Mutations in a minibinder against a DUF4325 domain-containing protein

The binder covers a mostly helical surface on its target, a DUF4325 domain-containing protein from Bacilli. This surface combines small and branched nonpolar side chains with threonine-bearing loops and several polar or charged residues. The binder is a helical miniprotein of 73 residues. Nothing here is measured in the lab: all structures and all effects of mutation are computed predictions.

Target sequence: MQEISVRNAVKSNLATTPRQAMTLARQVQMLSQDKSEITINFAGITTITAVFANRLLEQLHELFGDEVWQYVKLDLASLSSHQRETIELVMTSRGRKLTEDEIGSEVD

Starting design: LNLKKYSLEMQMKIPFVSDYIFLVRNGLDSEEDLEYMQSKFPEIDWYKVYEMVKEGGDNISDEEIIREILGLN

Predicted starting complex, target first:
């Protein structure tokens, strides 16, 4: 299983712009050309926008098709509850729910 | 602002406006960002958002801009 750091990919602790999201999506594509499992890790990110999250998910779906969520996972453990709620809203608008592993220790 | 009382579409519009305000206030905005925002929510006057941020500076809050732009009370 591979892991990609958002902070390293965007070279910032801010994950805020559509351009940054496209950069990350292209790196995910390079690392998972064979559709091997890859985890996107948000450690070190202090600010994340709904715009970034939406553009990222848009691009991943465009690049990989409907099966993208079978092998691209999100590790949101380092984010605040507010930041995770932002990502959950974006996921809901796009018809994907977060898994228990992606949410971390959140109580049902 | 309590997002949960709004439709799912409005729940996305509010953070998108807030996010664009953040980009403009911090000098992180670009014409490409504006074009993306317009493509996602063309009914929102993104030029007015930009103008309110630049003209208001520290004298206007993000919430005031959001309420004006989206017609919220």
């Amino acid at each position: 299983m591979q892991e990609i750091s958002v902070r390293n990919a965007v070279k910032s602790n801010l994950a805020t712009t559509p351009r940054q999201a496209m950069t990350l999506a292209r790196q995910v594509q390079m690392l998972s050309q064979d559709k091997s499992e890859i985890t996107i890790n948000f450690a070190g990110i202090t600010t994340i926008t709904a715009v970034f999250a939406n553009r990222l998910l848009e691009q991943l779906h465009e690049l990989f098709g409907d099966e993208v969520w079978q092998y691209v996972k999100l590790d949101l453990a380092s984010l605040s509850s507010h930041q995770r709620e932002t990502i959950e809203l974006v996921m809901t608008s796009r018809g994907r729910k977060l898994t228990e592993d992606e949410i971390g220790s959140e109580v049902d | 602002l309590n997002l949960k009382k709004y439709s799912l579409e409005m729940q996305m519009k509010i953070p998108f406006v807030s996010d664009y305000i953040f980009l403009v206030r911090n000098g992180l905005d670009s014409e490409e960002d504006l074009e993306y925002m317009q493509s996602k929510f063309p009914e929102i006057d993104w030029y007015k958002v930009y103008e309110m941020v630049k003209e208001g500076g520290d004298n206007i809050s993000d919430e005031e801009i959001i309420r004006e732009i989206l017609g919220l009370n």

In the starting design, the binder's first helix runs from target Leu89, Val90 and Ser93, past Ala50 and Val51, to the loop carrying Thr16. Its second helix lies against target Pro18, Arg19 and the helical stretch from Val51 to Glu58. Each new design is made from, and compared with, the best one so far, called the working design.

Design 1 carries M12S, which is predicted to render the binder far less potent at binding the target than the starting design. Binder Met12, in the first helix, rests on target Leu89, Val90 and Ser93. With serine there, the binder cannot be placed reliably, so there are no new contacts to interpret. Serine is perhaps too short to cover this largely nonpolar patch. The starting design remains the working design.

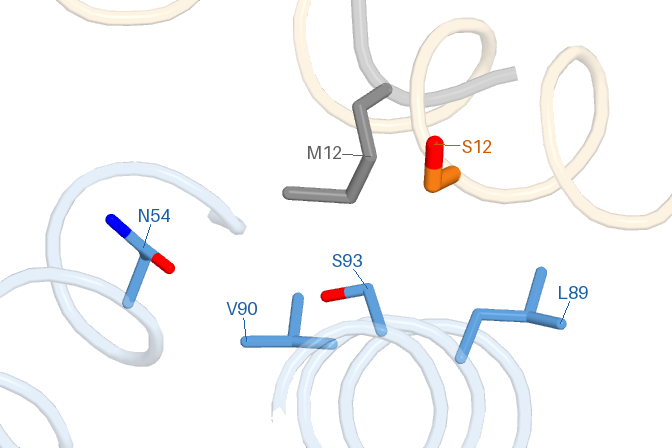
M12S beside target Leu89, Val90 and Ser93, with the old side chain in gray, the new one in orange and target residues in blue. The close-ups each come from a single predicted structure, whose polar contacts are dashed; a bond that most other predictions lack is treated as absent in the text.

The expected effect of L23Q, in design 2, is that binding gets much weaker. Binder Leu23, further along the first helix, sits against target Thr16, whereas glutamine only grazes it. Binder Phe22 also leaves Thr16, and binder Tyr36 stops packing against target Glu58. A polar amide is plausibly a poorer partner than a hydrocarbon for the threonine's methyl group. The mutation is dropped.

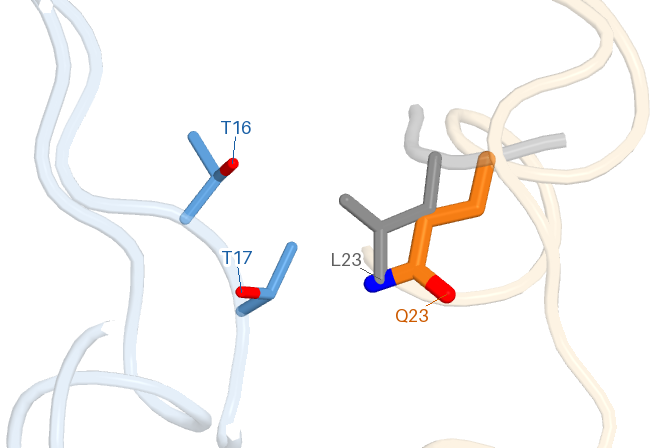
L23Q with target Thr16 and Thr17.

Design 3 combines L8I, L23I and G56K, and its predicted affinity increases over the working design. Where leucine met only target Thr16, binder Ile23 also reaches target Thr17 and Val51. Binder position 8, in the first helix, gives up a faint touch on target Leu89, and position 56, in the third helix, has no lasting contact in either form. Elsewhere, binder Leu28 meets target Thr16 and binder Glu32 and Asp33 engage target Arg19, while some contacts with target Leu89 and Val51 lapse. Isoleucine's branched shape may fit the loop better, but no mutation can be credited alone. All three enter the working design.

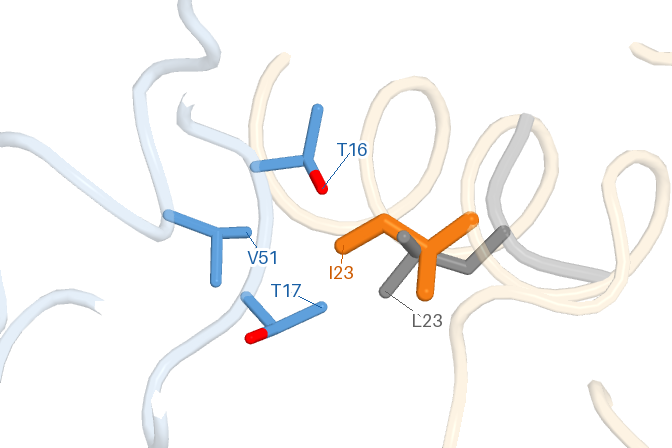
L23I with target Thr16, Thr17 and Val51.

Design 4 introduces M12K, which is predicted to leave the binder about as potent at binding as the working design. The methionine's packing on target Leu89, Val90 and Ser93 disappears, and the lysine merely brushes target Glu100. That packing therefore seems dispensable here. Lysine's long, flexible chain may be tolerated where serine is not, although the two are tested in different backgrounds and the contacts do not settle the matter. Binder Met12 stays.

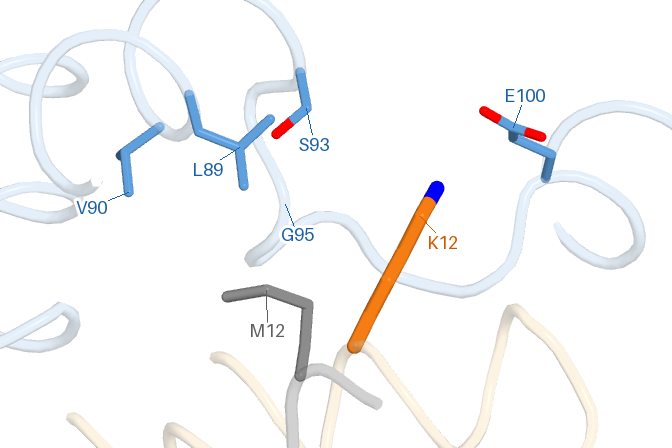
M12K with target Leu89, Val90, Ser93 and Glu100.

The expected effect of K5D and S18A together, in design 5, is stronger binding. Neither binder position 5, in a loop, nor position 18, in the first helix, holds a steady contact with the target before or after. Elsewhere, binder Asp19 regains a hydrogen bond to the backbone of target Val51, and binder Tyr36 bonds to target Asn54 and packs against Glu58, while binder Leu28 eases off target Thr16. Alanine favors helices more than serine does and could steady the binding face, but the cause is uncertain. Both mutations are carried forward.

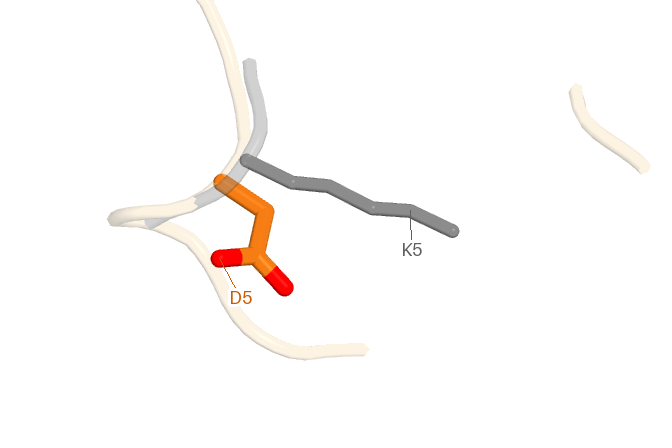
K5D, with no target residue near enough to be drawn.

Following M37F, in design 6, predicted affinity is roughly maintained. Binder Met37, in the second helix, contacts target Val51, and phenylalanine keeps that contact while adding target Pro18. Binder Ser30 and Asp33 also settle against target Arg19, and binder Tyr36 against target Val51. There appears to be room for a ring, but the added contacts bring no clear benefit, and the methionine is retained.

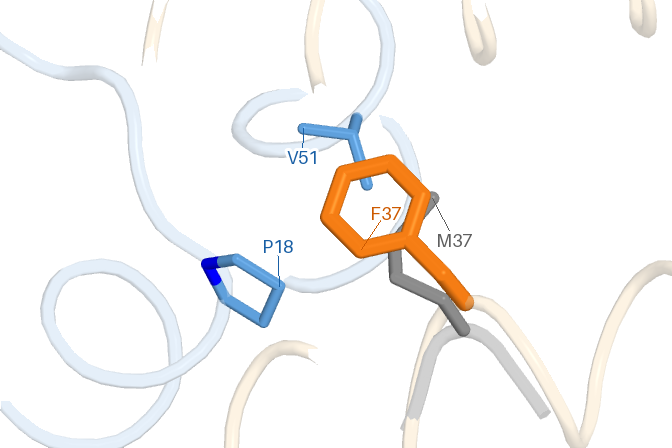
M37F with target Pro18 and Val51.

Design 7 carries P15L, which is predicted to make the binder more potent at binding than the working design. Binder Pro15, in the first helix, by now only skims target Ala50 and Leu89, whereas leucine packs against both. Binder Ile8 and Gln11 also come to rest on Leu89, and Ile8 reaches target Ser93. The larger nonpolar side chain probably fills the space between the two target helices, and removing a proline may also make the binder's helix more regular. Leu15 joins the working design.

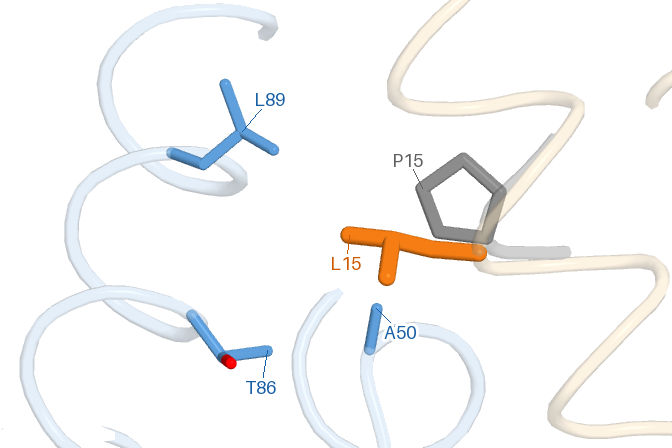
P15L with target Ala50, Thr86 and Leu89.

In design 8, the modelled result of F16M with E32P is that binding gets weaker. Binder Met16, in the first helix, touches the same target residues as the phenylalanine: Ala50, Val51 and Asn54. However, binder Asp19 loses its hold on target Val51, and binder Tyr36 its hydrogen bond to target Asn54. In the second helix, Glu32 lay against target Arg19, which proline hardly reaches. Either the loss of the rigid ring or a proline within a helix could be responsible, and new packing elsewhere does not compensate. Neither mutation is kept.

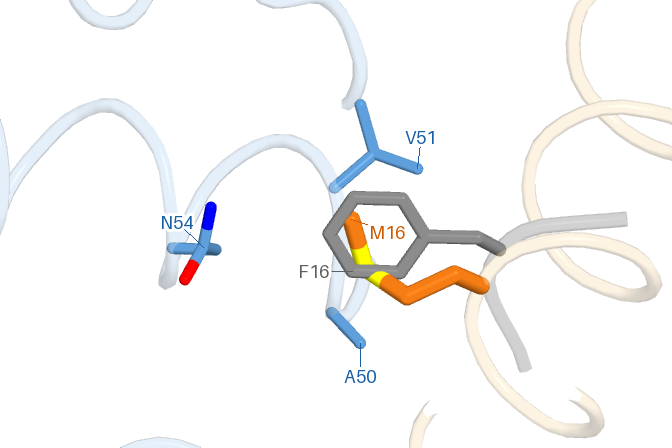
F16M with target Ala50, Val51 and Asn54.

Design 9 pairs I23V with E32I, and computed affinity decreases sharply. Binder Ile23 contacted target Thr16 and Thr17, but the shorter valine holds neither. Binder position 32 moves from target Arg19 to Thr17 and Pro18. Binder Phe22 loses target Thr16, binder Asp33 loses target Pro18 and Arg19, and binder Lys40 comes close to the like-charged target Arg94. These changes suggest a shifted binder, to which either mutation could contribute. Both are discarded.

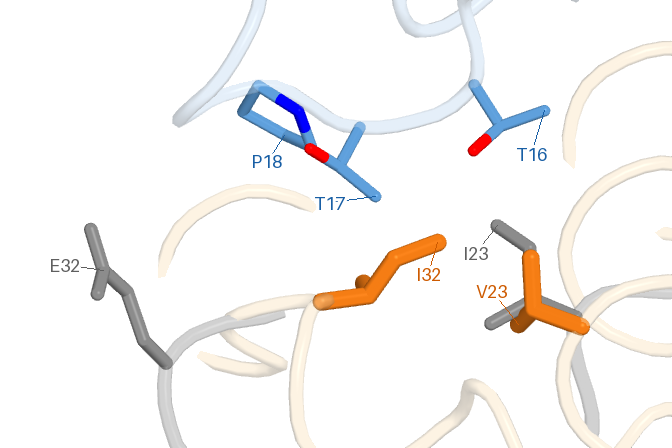
E32I and I23V with target Thr16, Thr17 and Pro18, the old binder being laid onto the new pose.

D19Q, in design 10, is expected to render the binder far less potent at binding the target. Binder Asp19, in the first helix, packs against target Thr49 and Val51 and hydrogen-bonds to the backbone of Ala50 and Val51. Glutamine keeps those bonds while its packing moves from Val51 to Ala50, and binder Gln11 leaves target Leu89. Such modest changes do not explain so large a loss. One inference is that a short, negatively charged side chain suits the exposed backbone NH groups at the start of a target helix much better than a longer, neutral one. The aspartate stays.

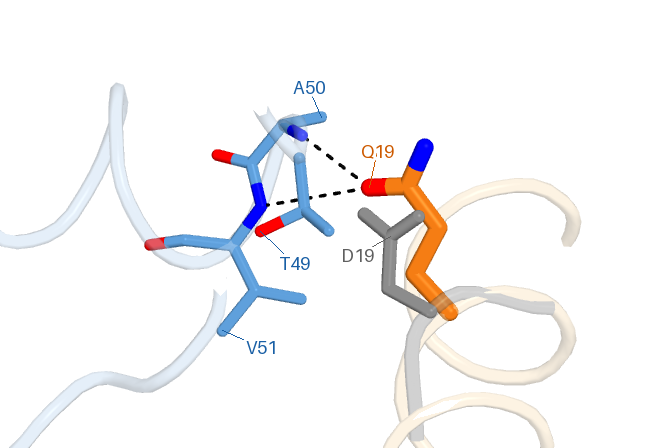
D19Q with target Thr49, Ala50 and Val51.

Design 11 brings together L15A, E32K and D33N, whose predicted effect is weaker binding. Binder Ala15 scarcely reaches target Ala50 and Leu89, which the leucine covered. Binder Lys32 loses the glutamate's contact with target Arg19, as might be expected of two positive charges. Binder Asn33, in the second helix, keeps target Pro18 and the bond to the Arg19 backbone but lets go of Thr17. The small alanine is a plausible cause given the result of P15L, though the effects cannot be separated. None is adopted.

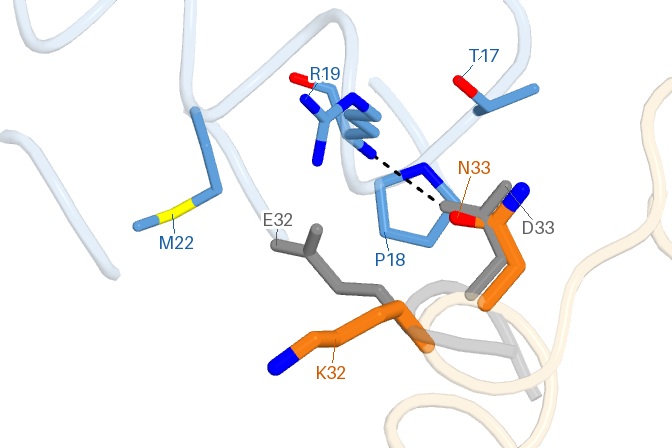
D33N and E32K with target Thr17, Pro18, Arg19 and Met22.

After K40S, in design 12, modelled affinity holds at about the level of the working design. Binder Lys40, in the second helix, forms a salt bridge with target Glu58, while serine has no stable partner. Binder Tyr36 gains packing on target Val51. The salt bridge seems to add little, as is common where water competes for the charges. The working design keeps its lysine.

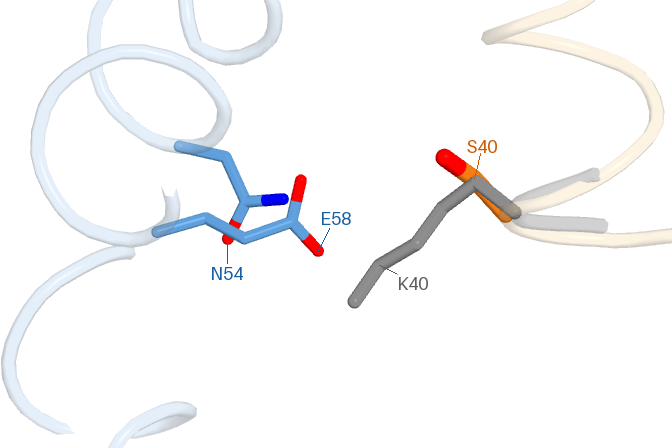
K40S with target Asn54 and Glu58.

Design 13 carries F16E, L28Y and D33P, which are predicted to leave the binder much less potent at binding. Beforehand, binder Phe16 covers target Ala50, Val51 and Asn54, binder Leu28 reaches from a loop to brush target Leu14, Thr16 and Thr17, and binder Asp33 bonds to the backbone of target Arg19. Afterward, no dependable arrangement of the complex emerges. Burying a charge at position 16 is probably costly, and proline cannot make the aspartate's side-chain bond, but the share of each mutation is unknown. All three are dropped.

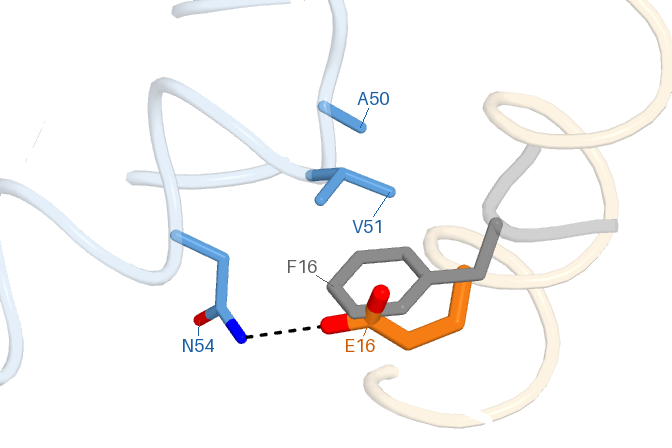
F16E with target Ala50, Val51 and Asn54.

The computed effect of L15V and D33W, in design 14, is that binding weakens. Binder Val15 still contacts target Ala50 and Leu89. Binder Trp33 spreads over target Thr16, Thr17, Pro18 and Val51 but lacks the aspartate's bond to the Arg19 backbone. Binder Phe22 loses target Thr16, and binder Ile23 loses both Thr16 and Thr17. The bulky ring may displace its neighbors from this loop, although the smaller valine could also matter. The working design is unchanged.

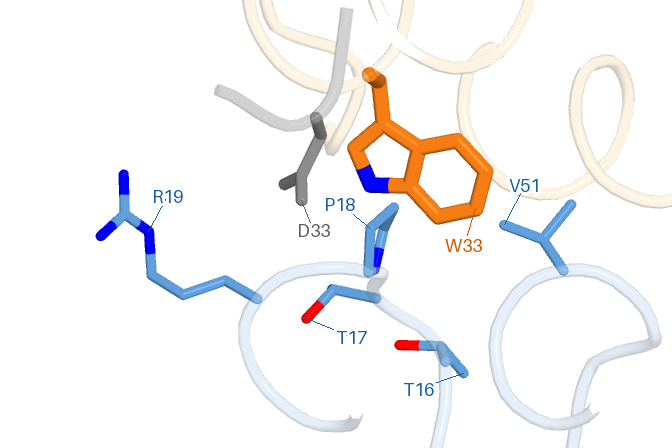
D33W with target Thr16, Thr17, Pro18, Arg19 and Val51.

With M12H and D33Y, in design 15, predicted affinity decreases. Binder His12 trades the methionine's packing for a hydrogen bond to target Ser93. Binder Tyr33 covers the same target residues as the tryptophan did and bonds to the backbone of target Thr16 instead of Arg19. Binder Phe22 and Ile23 again lose Thr16. The repeated pattern suggests crowding by a ring at position 33, though neither design tests this alone. Both mutations are set aside.

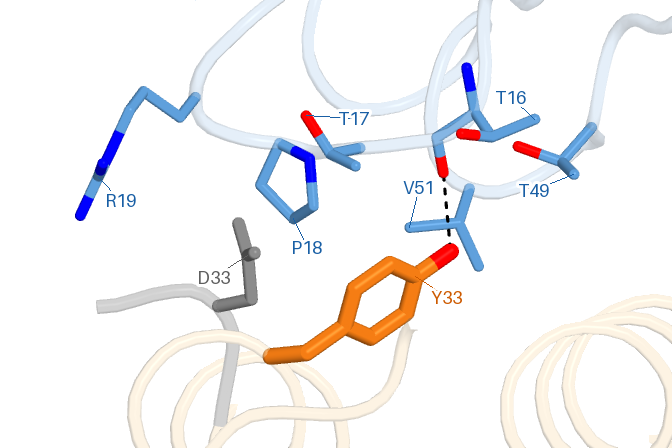
D33Y with target Thr16, Thr17, Pro18, Arg19, Thr49 and Val51.

Design 16 introduces I8V, which is expected to leave the binder about equally potent at binding the target. Binder Ile8 lies against target Leu89 and Ser93, and valine, one carbon smaller, keeps only Ser93. The loss may be tolerated because binder Gln11, Met12 and Leu15 still cover Leu89. The isoleucine is retained.

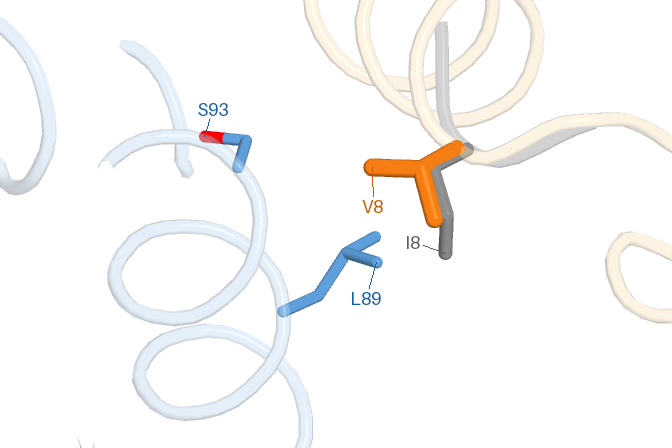
I8V with target Leu89 and Ser93.

In design 17, the predicted effect of L15M, F16A and Y36L is that binding gets far weaker. Binder Met15 preserves the leucine's contacts with target Ala50 and Leu89. Binder Ala16, however, loses target Ala50 and Asn54 and only grazes Val51. Binder Leu36, in the second helix, keeps target Pro18 and Arg55 and gains a backbone hydrogen bond with the latter, but lacks the tyrosine's bonds to target Asn54 and Glu58. Binder Lys40 also nears the positive target Arg94. Removal of the two rings is the most plausible cause, though neither is isolated. None of these mutations is kept.

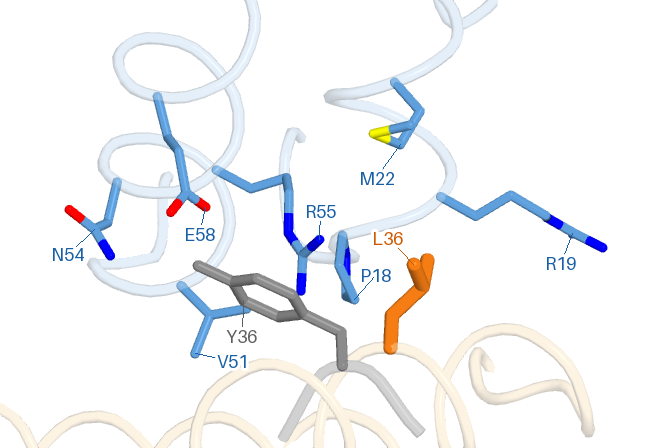
Y36L with target Pro18, Val51, Asn54, Arg55 and Glu58.

The best design overall is design 7, which carries K5D, L8I, P15L, S18A, L23I and G56K. It is predicted to bind far better than the starting design, and its interface is modelled with confidence.

Final design: LNLKDYSIEMQMKILFVADYIFIVRNGLDSEEDLEYMQSKFPEIDWYKVYEMVKEKGDNISDEEIIREILGLN

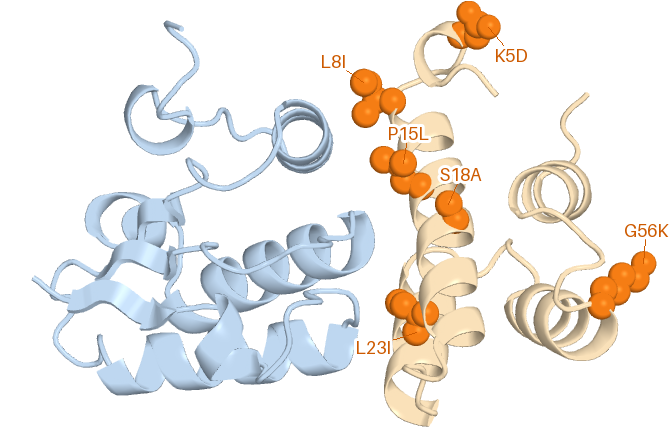
The whole final complex, with the target in pale blue, the binder in pale orange and the side chains that differ from the start as orange spheres.

Against this target, the predictions favor nonpolar packing arranged around hydrogen bonds to the target's backbone. Single mutations give the firmest guidance: aspartate at binder position 19 for the backbone of target Ala50 and Val51, leucine at position 15 to span target Ala50 and Leu89, and a nonpolar side chain at position 23 against target Thr16. Combined mutations point, less surely, to isoleucine at 23, phenylalanine at 16 over target Ala50, Val51 and Asn54, aspartate at 33 for the backbone of target Arg19, and tyrosine at 36 for target Asn54 and Glu58.

The predictions allow some freedom at binder positions 8, 37 and 40, and accept either methionine or lysine at 12. They strongly disfavor serine at 12 and glutamine at 19 or 23. Designs that shrink positions 15 or 23, remove the ring at 16 or 36, replace the glutamate at 32, or put a bulky ring at 33 also fare worse, though always alongside other mutations.